Shaping a minibinder against an archaeal Roadblock/LC7 protein

The starting design is a helical minibinder of 64 residues, and the model cannot say with confidence how it sits on its target, a Roadblock/LC7 domain-containing protein from a Euryarchaeota archaeon. Every structure and binding effect here comes from prediction, not measurement.

Target: MTETKGEALRNALKKVTAVHGVVGAAIVARNGLLIASELPKDVDERRLGAMTATMMGAVETAGMTLNKGSVRRVIAEVEHSTIVATGAGQKAIMVCTADNGVNLGMLMLEMEDQSAQVRAILEG

Starting binder: HKTREELLDEIFDLQEQIVKFAEETGKESSEYYGKVLMIIPKAFKTNDLEKIEGYIEQLKGFLQ

Predicted complex (target, then binder):
Amino acid sequence: MTETKGEALRNALKKVTAVHGVVGAAIVARNGLLIASELPKDVDERRLGAMTATMMGAVETAGMTLNKGSVRRVIAEVEHSTIVATGAGQKAIMVCTADNGVNLGMLMLEMEDQSAQVRAILEG
Amino acid sequence: HKTREELLDEIFDLQEQIVKFAEETGKESSEYYGKVLMIIPKAFKTNDLEKIEGYIEQLKGFLQ
């Protein structure tokens, strides 16, 4: 095998980070462990992994409590960034951070494509 | 005499151990992992080493 799963996952992340305004992206297991990352060096990757999984779990619980089903994606605007997270199969989450001026429509389309690719790599 | 950074590293090492343990013993579930993920963020929010050591002890409880 000439390309490892790790290389394939990082390539998927690079396509997300190529969207203008995206600062970094990662794939996180729903148990909070980091699977892969393309993040700035100053980002604490293990902390991001745990926090992303906690956030997605809380939103999933909220949807179930309201009888509105499973989370599709989370979009959070913080003071200096936009955070987008989406499921990548049953065991993983794709998360990215972007400048607040990012084209959110383009970002969401790319994340949909690459999260499907990530699902295929991890579950396939 | 451990530093805060060493204790936080131990937190993450325990997270990995807990995941392995859950998979090996059939305890993996969103409820089980949710309890673990409620503890880990607390360790990052404090500089009190005794509190972090307490969170480490709580996490070790998941290995039983």

Each step mutates the running best, initially this design, and is compared with it.

The first step combines F12Y in the binder's first helix with I40T in its second. Neither Phe12 nor Ile40 has reliable contacts yet. The pair ranks lower. Its placement stays uncertain, so there is no interface to explain the result.

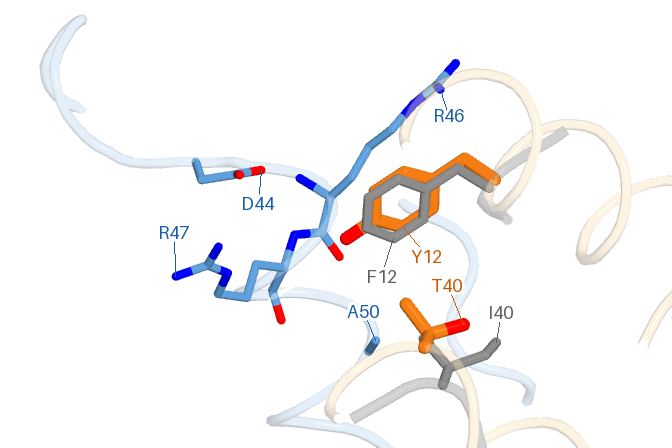
F12Y and I40T near target Asp44, Arg46, Arg47 and Ala50, with old side chains gray, new ones orange and target residues blue. Here and below, any dashes link polar atoms that lie close in one sampled model; a bond that most other predictions lack is treated as absent in the text.

F44L replaces Phe44 in the second helix, whose partners are likewise unknown. Predicted affinity rises sharply, and this becomes the running best. The binder now has a credible pose, with Leu44 against the target's helical residues Arg47 and Met51. Leucine may fit between those long side chains more easily than a rigid ring does.

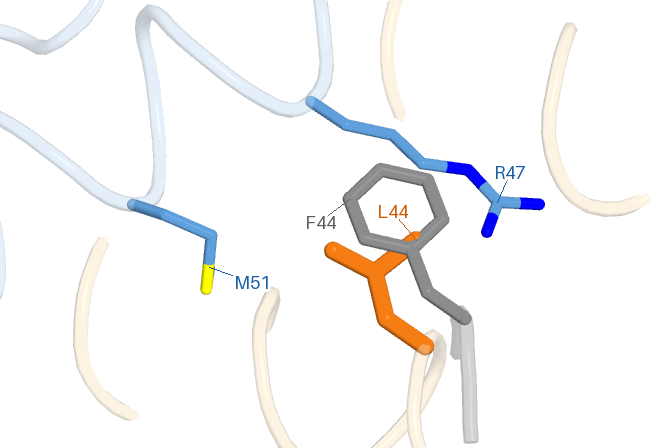
F44L beside target Arg47 and Met51.

Nearby, P41F changes a proline that rests on the target's Met51 and Thr54. The calculation favors it, and it is carried forward. Phe41 leans on Met51, while the binder's Leu37 loses a backbone hydrogen bond to target Thr54. An aromatic ring pairs well with methionine, and removing a proline may also steady the helix.

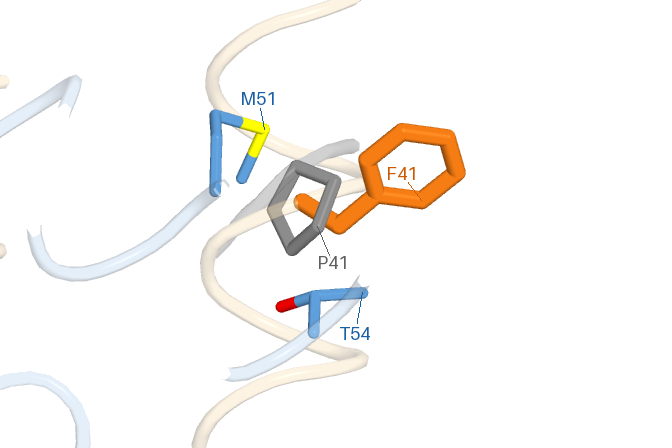
P41F with target Met51 and Thr54.

In the first helix, D13A replaces an aspartate that forms a salt bridge with the target's Arg46. The mutation is predicted to diminish binding. Ala13 has no lasting contact, and the binder's Glu16 also loses its bridge to Arg46. Binder Asp9 picks up the arginine, apparently without making up the loss.

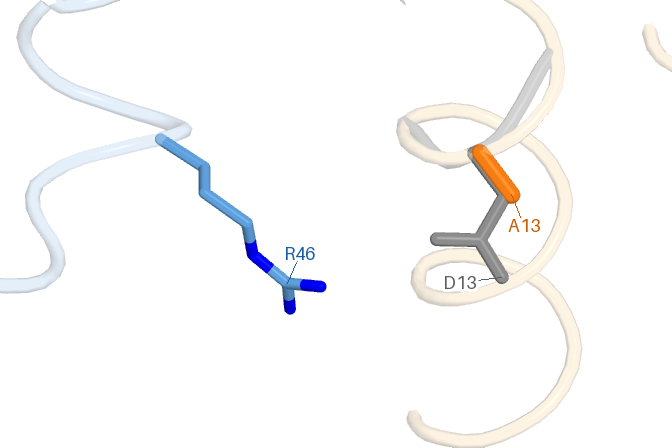
D13A and target Arg46.

L37M alters the second helix where Leu37 touches the target's loop residue Asn31 and its helical Ala50 and Ala53. This design ranks far lower. Met37 keeps Ala50 but trades the others for Gly32. Both side chains are hydrophobic, so leucine's branched shape probably matters.

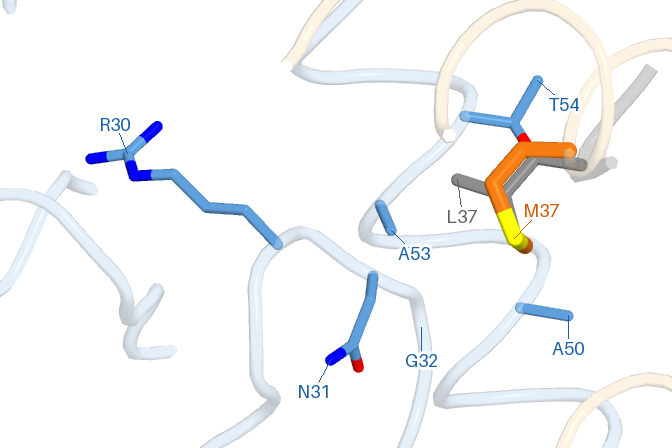
L37M among target Arg30, Asn31, Gly32, Ala50, Ala53 and Thr54.

Q15T acts on the first helix, where Gln15 hydrogen-bonds to the backbone of target Asn31 and lies against Leu33 in the same loop. Predicted affinity falls steeply, and the pose becomes uncertain. Threonine may be too short to reach that backbone, and its branching near the main chain suits helices poorly.

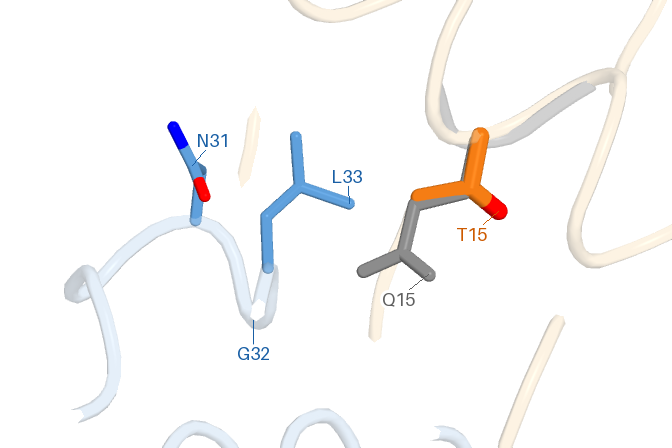
Q15T, laid onto the earlier design's pose, with target Asn31, Gly32 and Leu33.

The next step pairs L8K with F12L in the first helix. Leu8 only grazes the target's Arg47, while Phe12 lies against both Arg46 and Arg47. The combination is strongly disfavored by the calculation, and no reliable placement emerges. A lysine near arginine could be repelled, but this step cannot separate that from losing the ring.

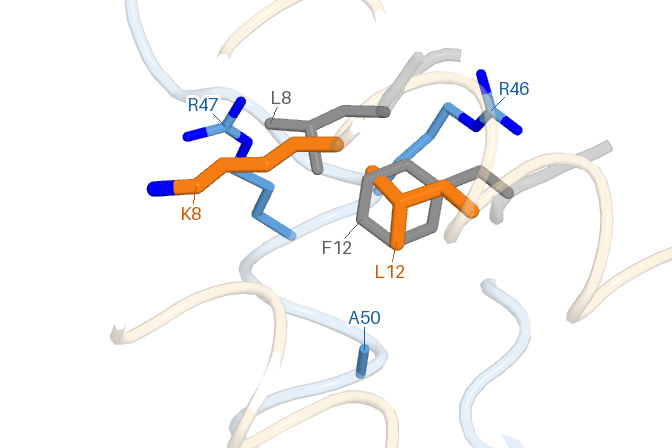
L8K and F12L near target Arg46, Arg47 and Ala50.

F12L is then tried alone, replacing the same ring beside those arginines. It ranks lower. Leu12 touches target Arg46 and makes a backbone hydrogen bond to it, but misses Arg47, suggesting that a broad ring spans the pair better. The milder loss implies that L8K added to the previous step's damage.

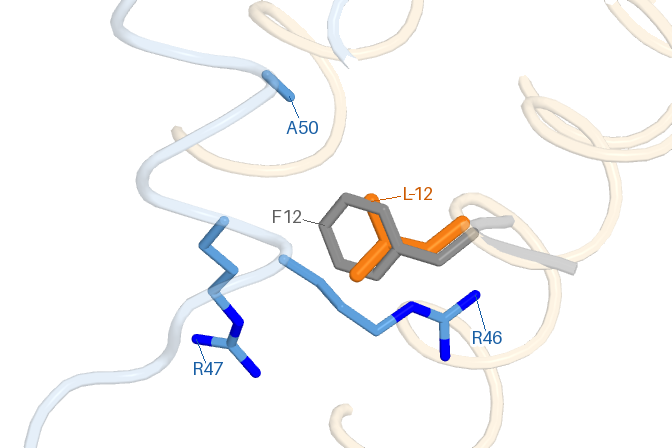
F12L with target Arg46, Arg47 and Ala50.

Q15H and K45Q come together. Gln15 holds the target's Asn31 backbone and touches Leu33, while Lys45, in the second helix, has no persistent partner. The pair is predicted to boost binding and becomes the running best. His15 keeps glutamine's contacts and adds target Gly32, Gln45 stays clear of the target, and binder Leu37 lets go of target Ala53. Histidine may fit the loop more snugly, or shedding a positive charge may suit this arginine-rich site; neither mutation is tested alone.

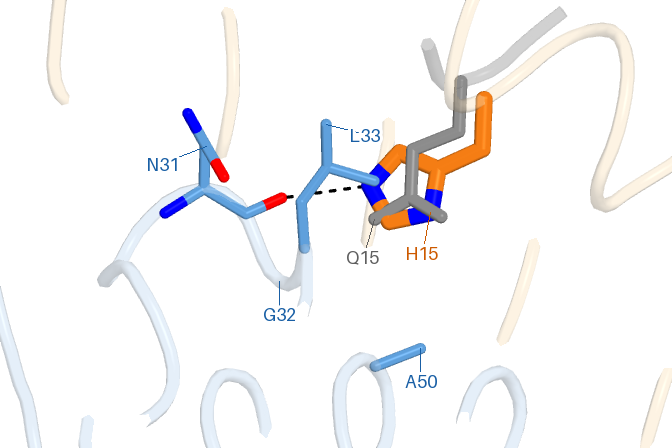
Q15H with target Asn31, Gly32, Leu33 and Ala50.

L8I swaps Leu8, lightly in touch with the target's Arg47, for its isomer. Predicted affinity is essentially unchanged, and the running best keeps leucine. Ile8 brushes the same arginine, so exact shape seems to matter little at this edge.

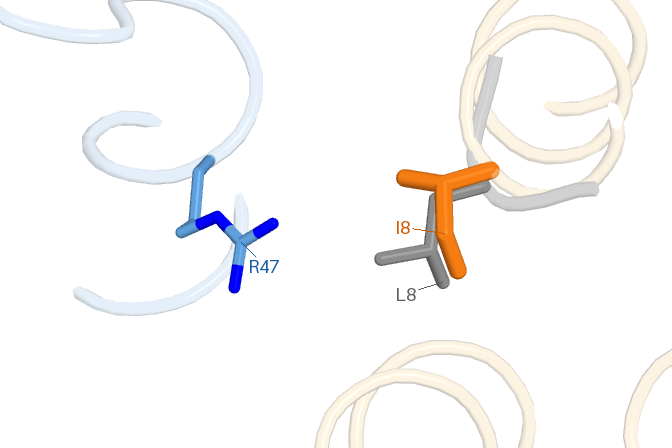
L8I beside target Arg47.

H15V replaces the histidine that bonds to the target's Asn31 backbone and covers Gly32 and Leu33. The variant ranks much lower. Val15 cannot make that hydrogen bond and scarcely reaches Leu33. Binder Phe12 and Leu37 gain contacts with target Ala50 and Ala53, respectively, but binder Glu5 comes near the like-charged target Asp44. As with threonine, a short, branched side chain seems unable to hold the loop.

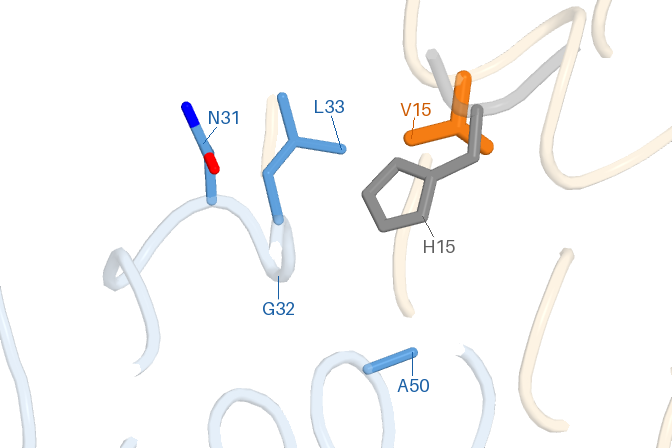
H15V with target Asn31, Gly32, Leu33 and Ala50.

E16Q neutralizes Glu16, a first-helix salt-bridge partner of the target's Arg46. The calculation disfavors it. Gln16 merely skims target Leu33, and Arg46 loses both its bridge to binder Asp13 and its hydrogen bond to the Phe12 backbone, pairing with Asp9 instead. Since glutamine is about glutamate's size, the charge is probably what counts.

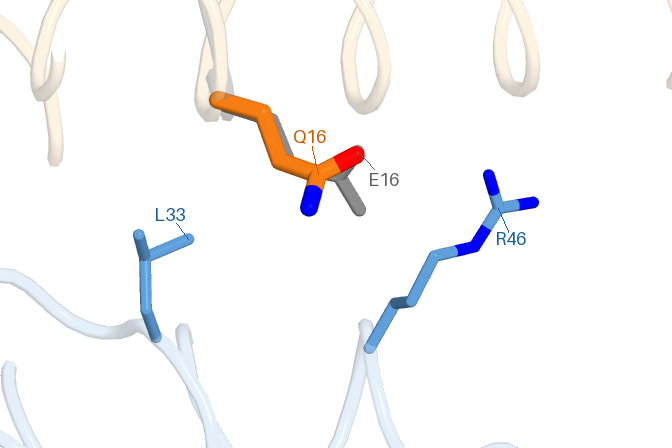
E16Q with target Leu33 and Arg46.

D13K reverses the charge of Asp13, the other acid bridging to target Arg46. Predicted affinity falls. Lys13 finds no regular partner, and Arg46 again turns to binder Asp9, leaving Glu16 and the Phe12 backbone. Together with the alanine result, this suggests that Asp13 and Glu16 position the arginine jointly.

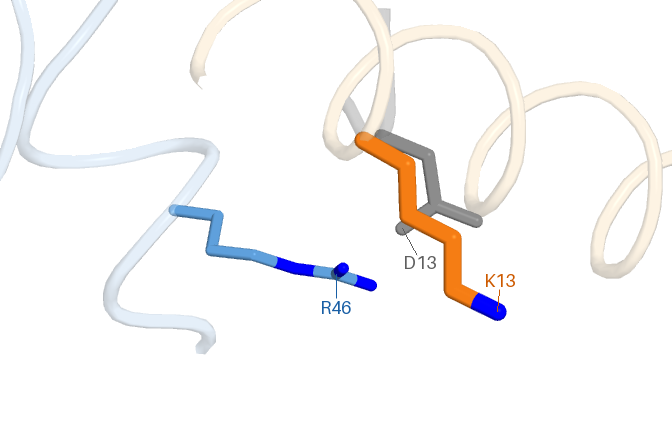
D13K and target Arg46.

Next come H15L and M38F. His15 contacts the target's loop from Asn31 to Leu33, whereas Met38, in the second helix, makes no consistent contact. Together they rank lower. Leu15 still covers Gly32 and Leu33 but lacks the hydrogen bond to Asn31, Phe38 stays off the target, and binder Phe12 gains target Ala50. The missing bond is a plausible cause, though M38F may contribute.

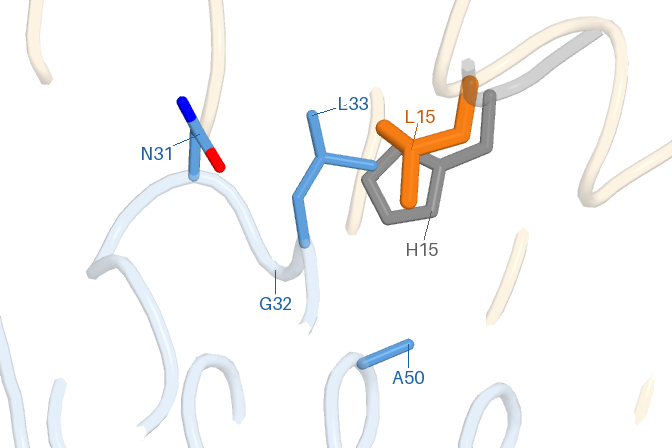
H15L with target Asn31, Gly32, Leu33 and Ala50.

I40Q changes Ile40, which just reaches the target's Ala50 from the second helix. It is predicted to diminish binding greatly. Gln40 touches Ala50 just as faintly, so the contacts do not explain the drop. Isoleucine might instead support the packing between the binder's own helices.

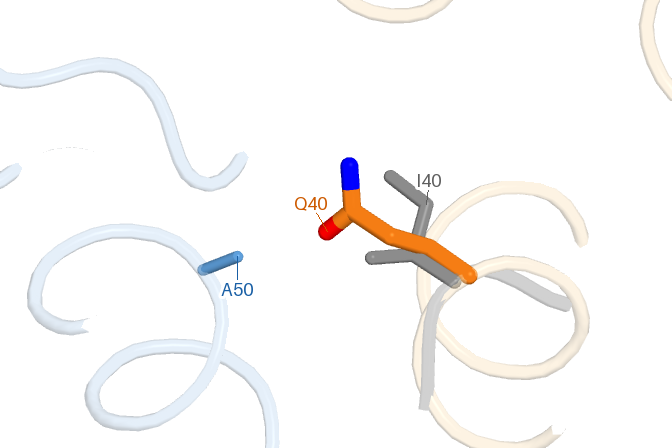
I40Q beside target Ala50.

L37Q puts an amide in place of Leu37, which now rests on the target's Asn31 and Ala50. Predicted affinity drops a long way. Gln37 hydrogen-bonds to the backbone of target Arg30 and Asn31 but gives up leucine's packing. As the methionine variant also suggests, filling this spot with the proper nonpolar shape seems to be what matters.

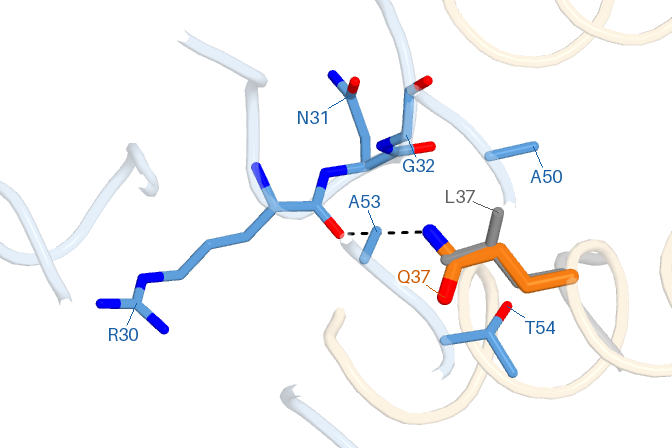
L37Q among target Arg30, Asn31, Gly32, Ala50, Ala53 and Thr54.

H15Y and F41Y place a tyrosine in each helix, replacing His15 at the target's Asn31 loop and Phe41 against its Met51 and Thr54. The calculation heavily disfavors the pair. Tyr15 keeps the hydrogen bond to Asn31 and touches Asn31 and Leu33, but not Gly32, while Tyr41 retains only Met51. Binder Leu37 loses target Asn31, and Phe12 gains target Ala50. Extra bulk may shift the fit, though either mutation could be responsible.

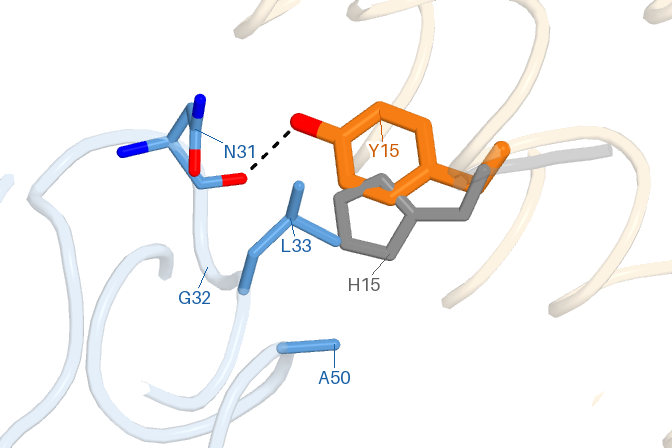
H15Y with target Asn31, Gly32, Leu33 and Ala50.

V19K replaces Val19, a first-helix residue nestled against the target's Asn31 and Leu33. It ranks far lower, and the model can no longer place the binder reliably. A long, charged lysine is probably a poor match for this close, partly hydrophobic contact.

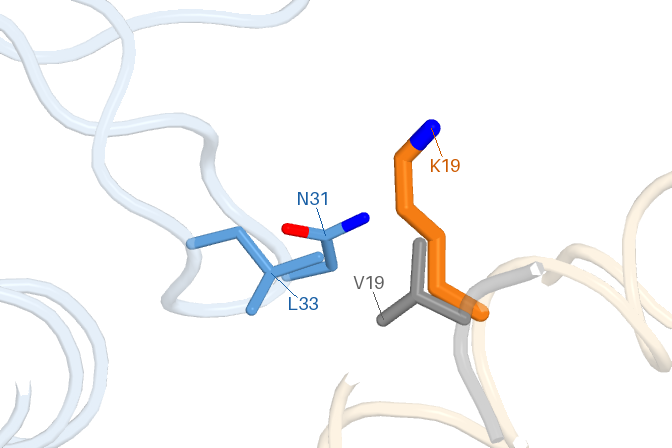
V19K near target Asn31 and Leu33.

The best design overall carries F44L, P41F, Q15H and K45Q. It ranks far above the start and has a confidently predicted interface.

Final binder: HKTREELLDEIFDLHEQIVKFAEETGKESSEYYGKVLMIIFKALQTNDLEKIEGYIEQLKGFLQ

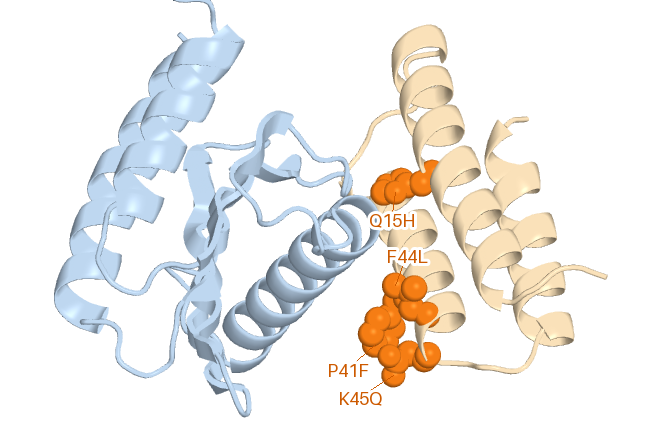
The whole final complex, with the target pale blue, the binder pale orange and side chains that differ from the start as orange spheres.

Against the target's helical surface, the predictions favor hydrophobic side chains of particular shapes: binder Leu44 on Arg47 and Met51, Phe41 on Met51 and Thr54, and Leu37 between Ala50 and the loop's Asn31. For the target's Arg46, they favor the acids Asp13 and Glu16, with the Phe12 ring lying across both Arg46 and Arg47. At the target's loop, they favor a medium-sized hydrogen-bonding residue at binder position 15, histidine in the best design, and compact Val19 on Asn31 and Leu33. Binder Tyr33 also touches that loop, and Arg4 sits near the like-charged target Arg47, but neither is tested.

The predictions argue against removing either acid, returning to phenylalanine at binder position 44 or proline at 41, and using short, branched residues at 15. They also disfavor leucine at 12, methionine or glutamine at 37, lysine at 19, and glutamine at 40, where isoleucine appears to matter despite its faint contact with the target.